Student: The target is a pyridoxamine 5'-phosphate oxidase N-terminal domain-containing protein from Chloroflexota.

Target sequence: MSTVLERATFPDLRREQCIALTTFRKTGQAVTTPVWFAISLGTIYVETHGDAGKLKRLRHTARVTLAPCTYSGKVTGSTSEGNARLLTESEERTAASVALAKKYGVMRSLFHFVRNARRMLQRKANVEVVYIAIDPISG

Starting binder: MIYDEFKSILRRLNDNQLRQLREMLSIVSPDHKKAFEVIIRVRDDDDDDDDDDDEELREGLSALIDILDKWYHFYFD

Folding the sequences together gives this model.
Amino acid sequence: MSTVLERATFPDLRREQCIALTTFRKTGQAVTTPVWFAISLGTIYVETHGDAGKLKRLRHTARVTLAPCTYSGKVTGSTSEGNARLLTESEERTAASVALAKKYGVMRSLFHFVRNARRMLQRKANVEVVYIAIDPISG
Amino acid sequence: MIYDEFKSILRRLNDNQLRQLREMLSIVSPDHKKAFEVIIRVRDDDDDDDDDDDEELREGLSALIDILDKWYHFYFD
């Protein structure tokens, strides 16, 4: 019998609006924030901005944990482990963008507008949208 | 100009999205009822040209941007 590859999977998160995403500082200190996400073919996609603290932390370590949560960040289900990777290839970035747009619709447009409008009113340069993919880790 | 685009986005929200937005506003602002009333005013008043000079509406839209940005920054940074 060949060794069965243990395929890590996330729980069914498709009906969840937010996940509490935990990233880690160099010191090991956990930082948890609620994020919007879409799941496609077993991969979780998250969008953020190029100046987000989570990007700095992910450059140090790709390990993350995540759990479904309320808009206020209250965890409502089991915690899963994952490896995060920054998306650089245009095809996967487009897939992430499409999945998030499909899930959140005009709400995503609203908050993209708000962020950009706020930065314009403060005379700050716009910051690009960055996409993160999270793959599950066997537990 | 940014308020015209903002109004356009607010008008495209569906009923489920409006309910979600009311919940989000209630988390970050004790004045969420007033903030939500601005959204309803924009959606109920389809005569855009007369509203361009309405200082009260413009102030409400600016305050709404600030409240929604707090939600984004408070929970996603």

Tutor: All the structures and binding changes here are computed predictions, not observations.

Student: Binder F6, in helix 1, rests against target L110 and F113. What's the likely effect of F6->L?

Tutor: Likely no real change, so the starting design remains the parent. Leucine keeps only F113, but binder L10 picks up L110, which may compensate for the missing ring.

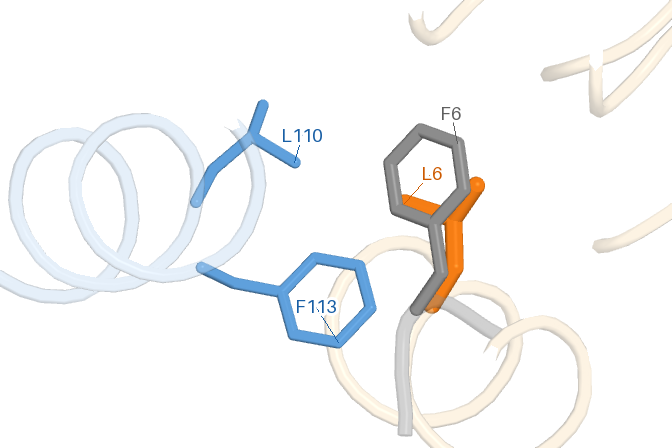
F6->L beside target L110 and F113, with the old side chain gray, the new one orange and target residues blue. Only one of the repeated predictions is pictured each time, with dashes for its possible hydrogen bonds; the text counts only contacts that most of the models share.

Student: Binder Q20, in helix 2, only grazes target Q17, Y71 and M107. How does Q20->N affect the favourability of binding?

Tutor: It is predicted to be unaffected, and the parent stays. The shorter amide packs against Y71 and hydrogen-bonds to it, perhaps gaining little over bonding to water.

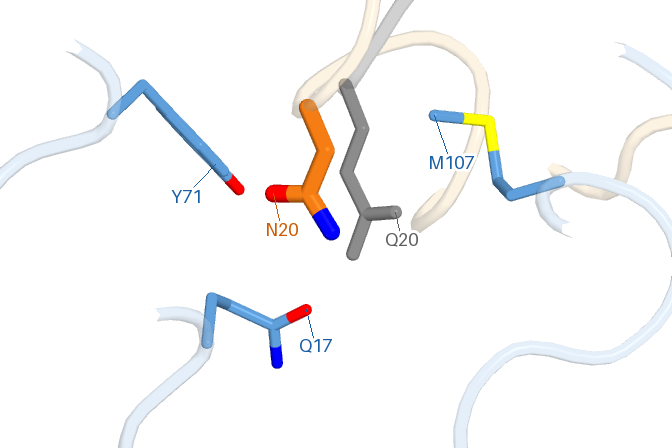
Q20->N with target Q17, Y71 and M107.

Student: The binder's last residue, D77, brushes target T33, K54 and R57. Would D77->Q compromise the hold?

Tutor: Unlikely; the predicted hold stays the same, as does the parent. Q77 makes a backbone hydrogen bond with K54, while binder Y72 loses its bond to target H49, possibly an even trade.

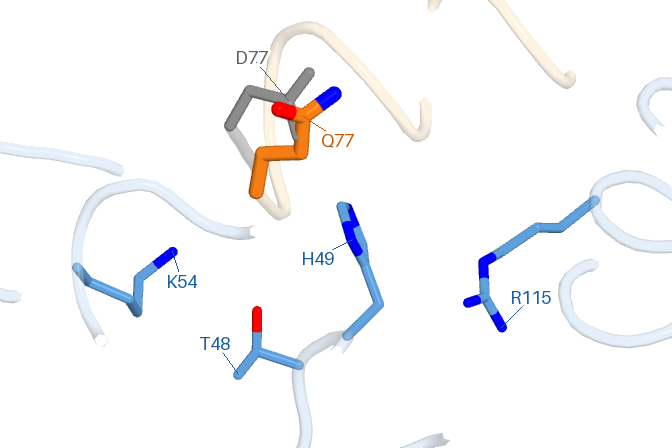
D77->Q with target T48, H49, K54 and R115.

Student: Binder I27 touches target Y71, D69 forms a salt bridge with target R118, and D77 makes only glancing contact. I'm worried I27->E, D69->A and D77->Q together might wreck binding. Should I be?

Tutor: No, they seem to leave predicted binding alone, and none is kept. E27 hydrogen-bonds to the Y71 backbone, A69 touches R118 without the bridge, and Q77 makes backbone bonds with target G53, K54 and R57. Gains and losses could be cancelling.

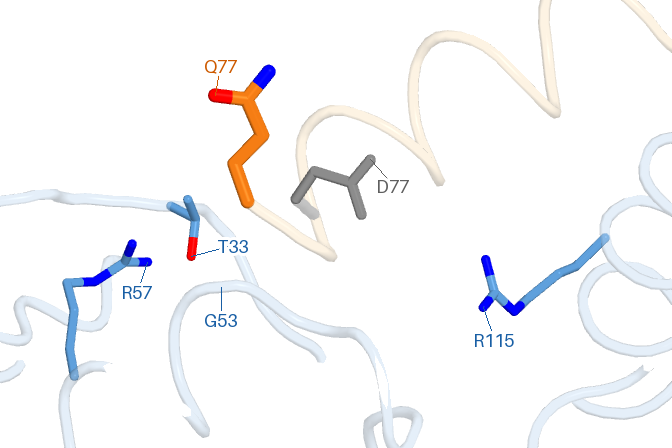
D77->Q with target T33, G53, R57 and R115.

Student: Binder F6 meets target L110 and F113, M24 meets Y71, M107 and F111, and D69 pairs with R118. What's the likely effect of F6->L, M24->I and D69->A?

Tutor: Likely a gain in binding, and this variant becomes the parent. L6 keeps F113, I24 keeps Y71 and F111, and A69 lies against V114 and R118. Compact nonpolar side chains may fit this greasy helix better, but this variant alone can't apportion the credit.

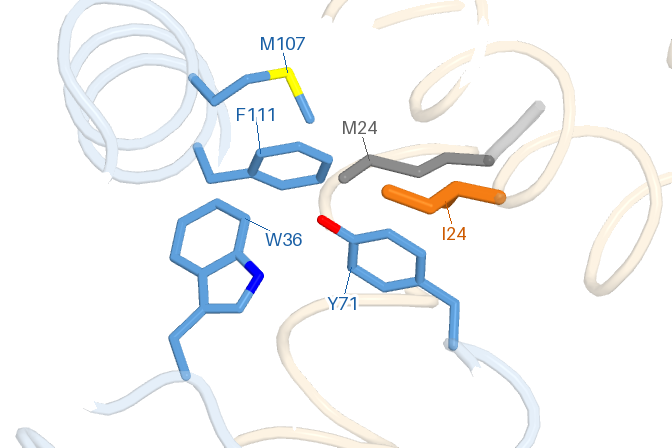
M24->I with target W36, Y71, M107 and F111.

Student: Binder Q17, in helix 2, leans on target M107. How does Q17->D affect the favourability of binding?

Tutor: It goes up in the prediction, so D17 is carried forward. Aspartate still touches M107; binder I2 gains target L121, and binder L13 loses M107. Those contacts don't explain much. Aspartate often stabilizes the beginning of a helix, which might help here.

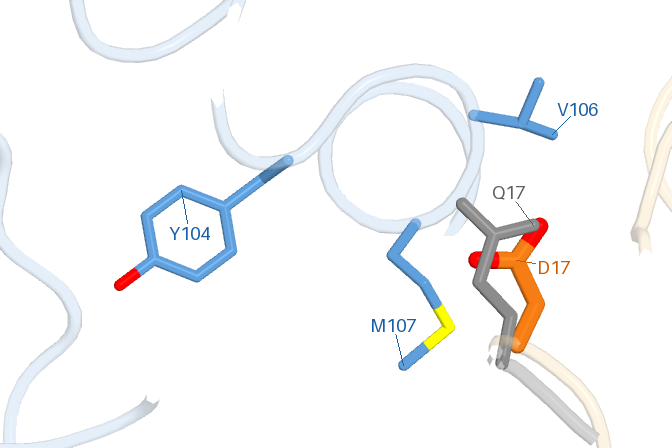
Q17->D with target Y104, V106 and M107.

Student: Binder A69, in helix 4, sits against target V114 and R118. Would A69->E compromise the hold?

Tutor: Yes, likely compromising it, so alanine stays. Glutamate forms a salt bridge with R118 but loses V114, and binder I65 comes away from target V114, A117 and R118. Close packing is apparently worth more here than a charge pair.

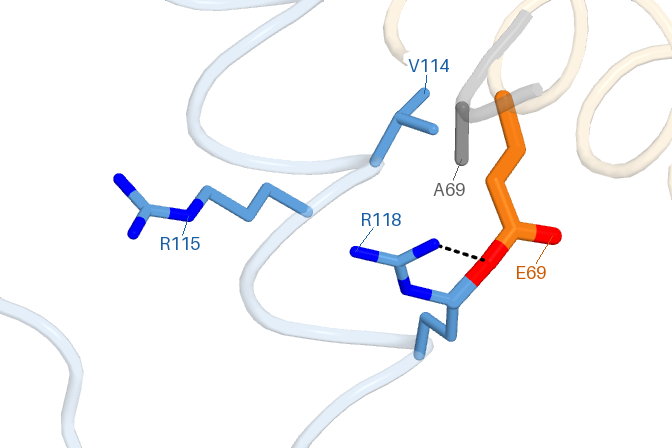
A69->E with target V114, R115 and R118.

Student: Binder F76, in the tail, contacts target V35. Should I worry that F76->Q might wreck binding?

Tutor: No, predicted binding is about level, and the parent stays. Glutamine only skims target T48, H49 and A52 through K54. The ring's contact probably contributes little in this parent.

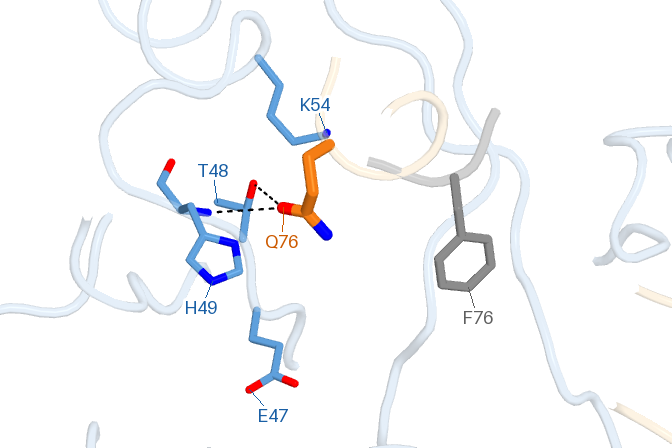
F76->Q, with the old binder laid onto the new pose, near target E47, T48, H49 and K54.

Student: Binder R12, in helix 1, touches target V106. What's the likely effect of R12->I?

Tutor: Likely no real change, and it isn't adopted. Isoleucine touches V106 too, suggesting that arginine's carbon chain supplies the contact and its charge matters little.

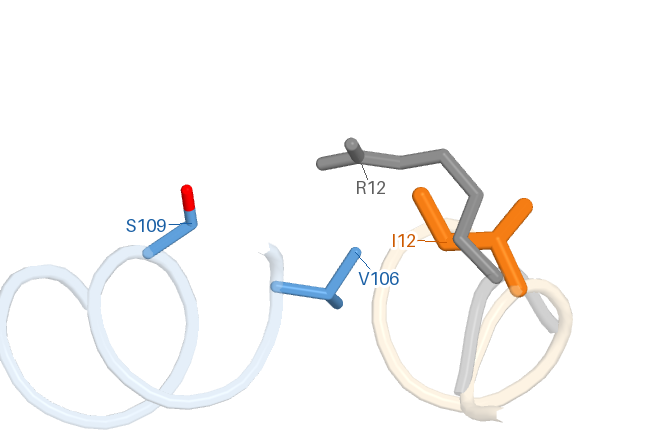
R12->I with target V106 and S109.

Student: Binder L21, in helix 2, nestles among target M107, L110 and F111. How does L21->I affect the favourability of binding?

Tutor: The computed favourability holds steady, and leucine stays. The isomer loses F111 but keeps M107 and L110, which seems enough in this setting.

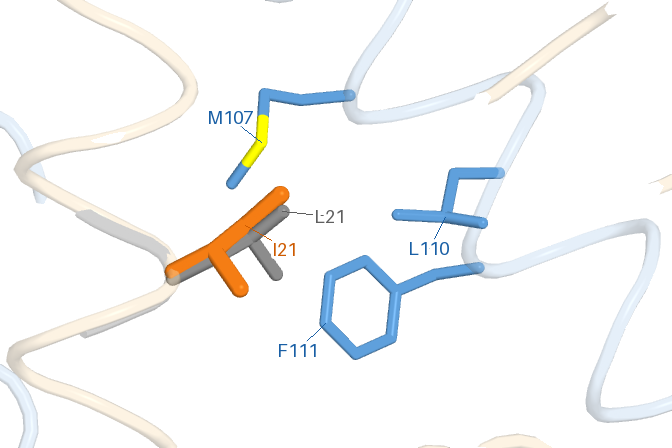
L21->I with target M107, L110 and F111.

Student: Binder E5, in helix 1, lies against target F113. Would E5->I compromise the hold?

Tutor: Unlikely; the modelled hold stays the same, so the parent does too. Isoleucine also meets F113 and finds no new partner, so extra greasiness appears to buy nothing.

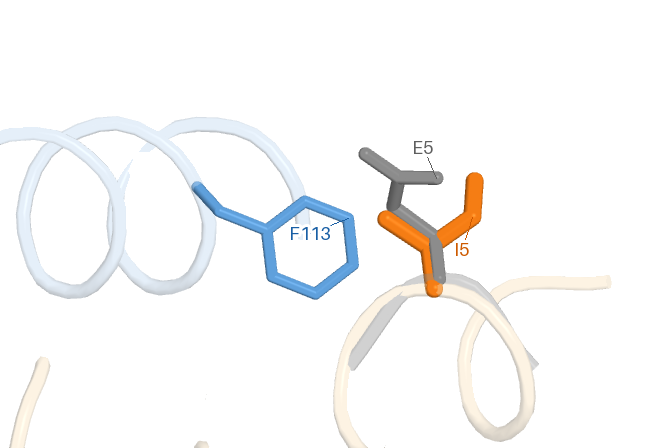
E5->I with target F113.

Student: Binder L21 contacts target M107, L110 and F111, I27 contacts target Y71 and S72, and H73 has no lasting partner. Should I worry about combining L21->I, I27->E and H73->D?

Tutor: Yes, binding is predicted to worsen, and all are dropped. D73 gains a salt bridge with target R115, but I21 keeps only M107 and E27 only S72. Lost nonpolar packing may outweigh the bridge, though no single change can be blamed.

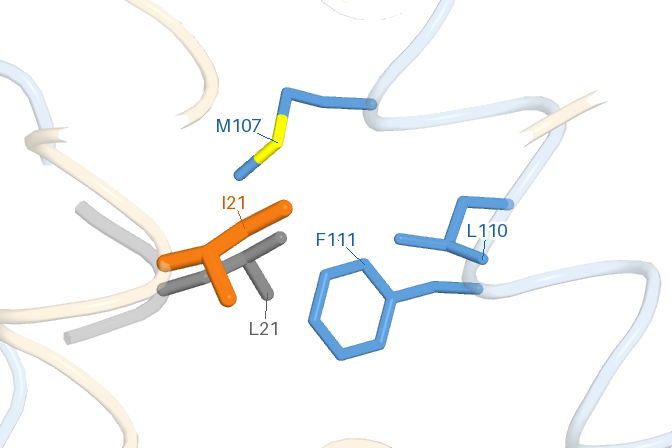
L21->I with target M107, L110 and F111.

Student: Binder D17 touches target M107, E23 touches target Y71, and binder W71 touches target Y71 and F111. What's the likely effect of D17->I, E23->V and W71->L?

Tutor: Likely a loss in binding, so the parent stands. I17 keeps M107, but V23 has no steady contact and L71 retains only F111. Binder L21 also loses target M107 and L110. Thinner packing around the target's aromatic rings could be responsible, as could losing the aspartate.

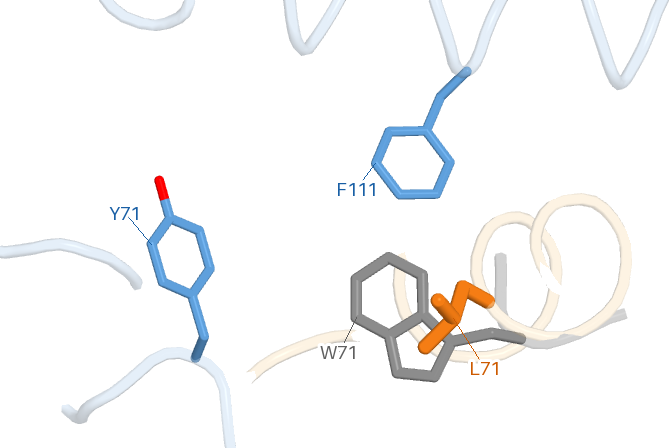
W71->L with target Y71 and F111.

Student: Binder I24 sits against target Y71 and F111. How does going back with I24->M affect the favourability of binding?

Tutor: It is predicted to go down, so I24 stays. Methionine reaches further, adding target W36 and M107, yet binder I65 and A69 lose target V114, and I2 loses L121. The shorter, stiffer isoleucine may let the rest seat better. This reversal suggests it contributed to the earlier three-change gain.

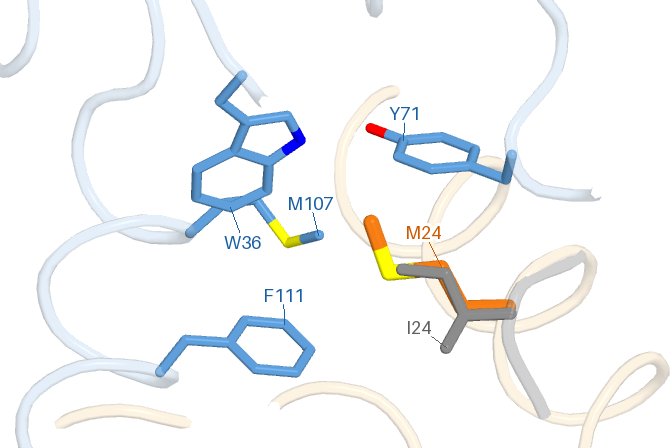
I24->M with target W36, Y71, M107 and F111.

Student: Back at binder A69, against target V114 and R118, would A69->V compromise the hold?

Tutor: Yes, the predicted hold weakens greatly, and alanine stays. Valine keeps R118 but loses V114. Contacts shift well beyond it, with binder I2, L10 and L21 losing target L121, L110 and F111, respectively. Like glutamate, valine may be too large here, and its branching also suits a helix poorly.

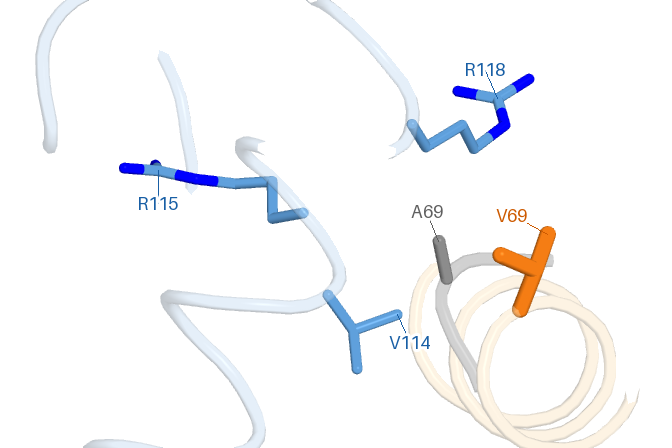
A69->V with target V114, R115 and R118.

Student: Binder L13, in a loop, touches target V106. In helix 4, D66 has a salt bridge with target R118, and L68 meets L110 and F111. Should I worry about L13->F, D66->A and L68->F together?

Tutor: Yes, binding is predicted to worsen sharply, and none is kept. F13 spreads over V106, M107 and L110, F68 trades F111 for V114, and A66 loses the bridge. Two new rings may crowd the interface, or the charge pair may be missed; this variant can't separate those explanations.

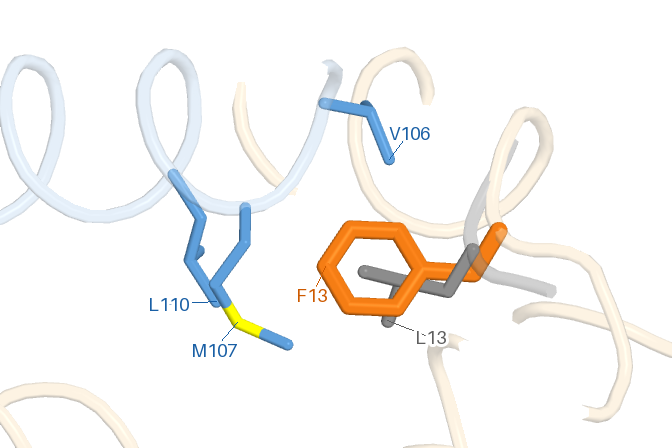
L13->F with target V106, M107 and L110.

Student: In the current parent, binder D77 just brushes target A52 and K54. What's the likely effect of D77->Q now?

Tutor: Likely a gain in binding, and this becomes the parent. Q77 makes a backbone hydrogen bond with K54. That bond also formed in the starting design without benefit, so it can't be the whole explanation. The intervening changes may position the tail to profit from it.

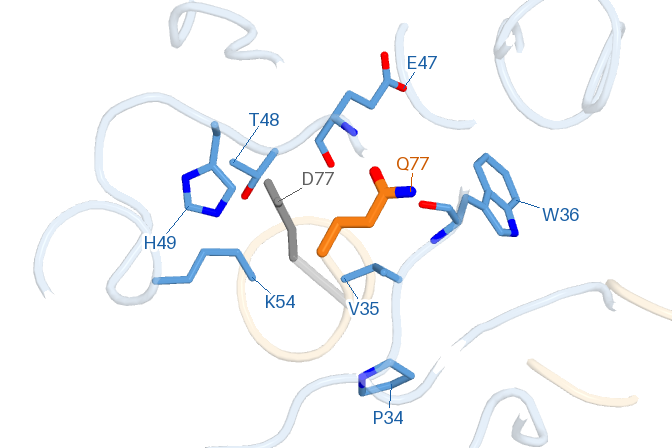
D77->Q with target P34, V35, W36, E47, T48, H49 and K54.

Student: Binder I27, in helix 2, rests on target Y71 and S72. How does I27->E alone affect the favourability of binding?

Tutor: It goes down in the prediction, so isoleucine stays. Glutamate keeps both contacts and adds a hydrogen bond to the S72 backbone, but that may not repay partly burying a charge. Its earlier appearances, one neutral and one unfavourable, came with other changes that could mask its effect.

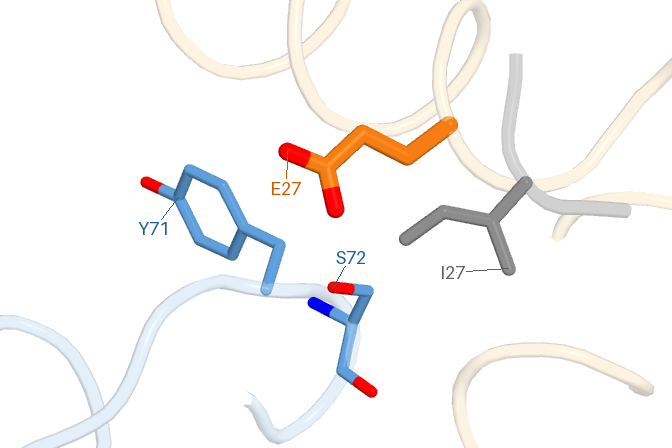
I27->E with target Y71 and S72.

Student: Binder F74, in helix 4, has no stable target contact. Would F74->I compromise the hold?

Tutor: Yes, likely compromising it, so F74 stays. Isoleucine only grazes target T33, binder K70 moves away from target R118, and binder L68, Y72 and Y75 gain contacts. None of that clearly explains the loss; the ring might support the binder's own structure.

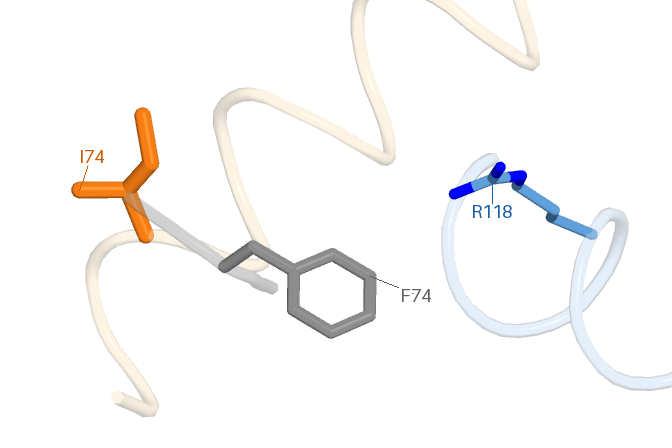
F74->I with target R118.

Student: Which design comes out best overall?

Tutor: The one carrying F6->L, Q17->D, M24->I, D69->A and D77->Q. It is predicted to bind far better than the start, with a confidently modelled interface.

Final binder: MIYDELKSILRRLNDNDLRQLREILSIVSPDHKKAFEVIIRVRDDDDDDDDDDDEELREGLSALIDILAKWYHFYFQ

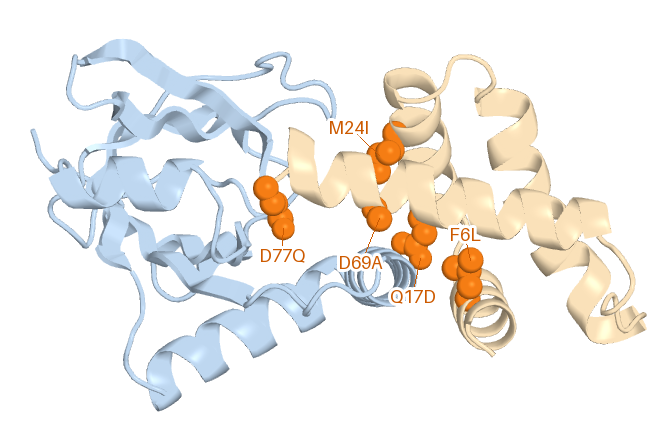
The whole final complex, with the target pale blue, the binder pale orange and side chains that differ from the start as orange spheres.

Student: So what does this target want from a binder?

Tutor: The predictions favor close nonpolar packing along the target helix from V106 to L121, and around target Y71. Binder I2, L6, I9, L10 and L13 cover one side of that helix. L21, I24, L68 and W71 gather around target F111, while I65 and A69 meet V114 and R118.

The clearest preferences on the binder are small alanine at 69, isoleucine over methionine at 24, and isoleucine over glutamate at 27. The predictions also favor aspartate at 17, phenylalanine at 74 and, once the other changes are present, glutamine at 77. Binder D66 keeps its bridge to target R118, and binder Y72 hydrogen-bonds to target E47 and H112, though neither is tested alone. Positions 5, 6, 12, 20, 21 and 76 each tolerate the single substitution tried.

They argue against enlarging position 69, against combining bulkier rings at 13 and 68 with the loss of D66, and against giving up snug packing for an extra salt bridge. More contacts at one residue need not improve predicted binding when its neighbours lose theirs.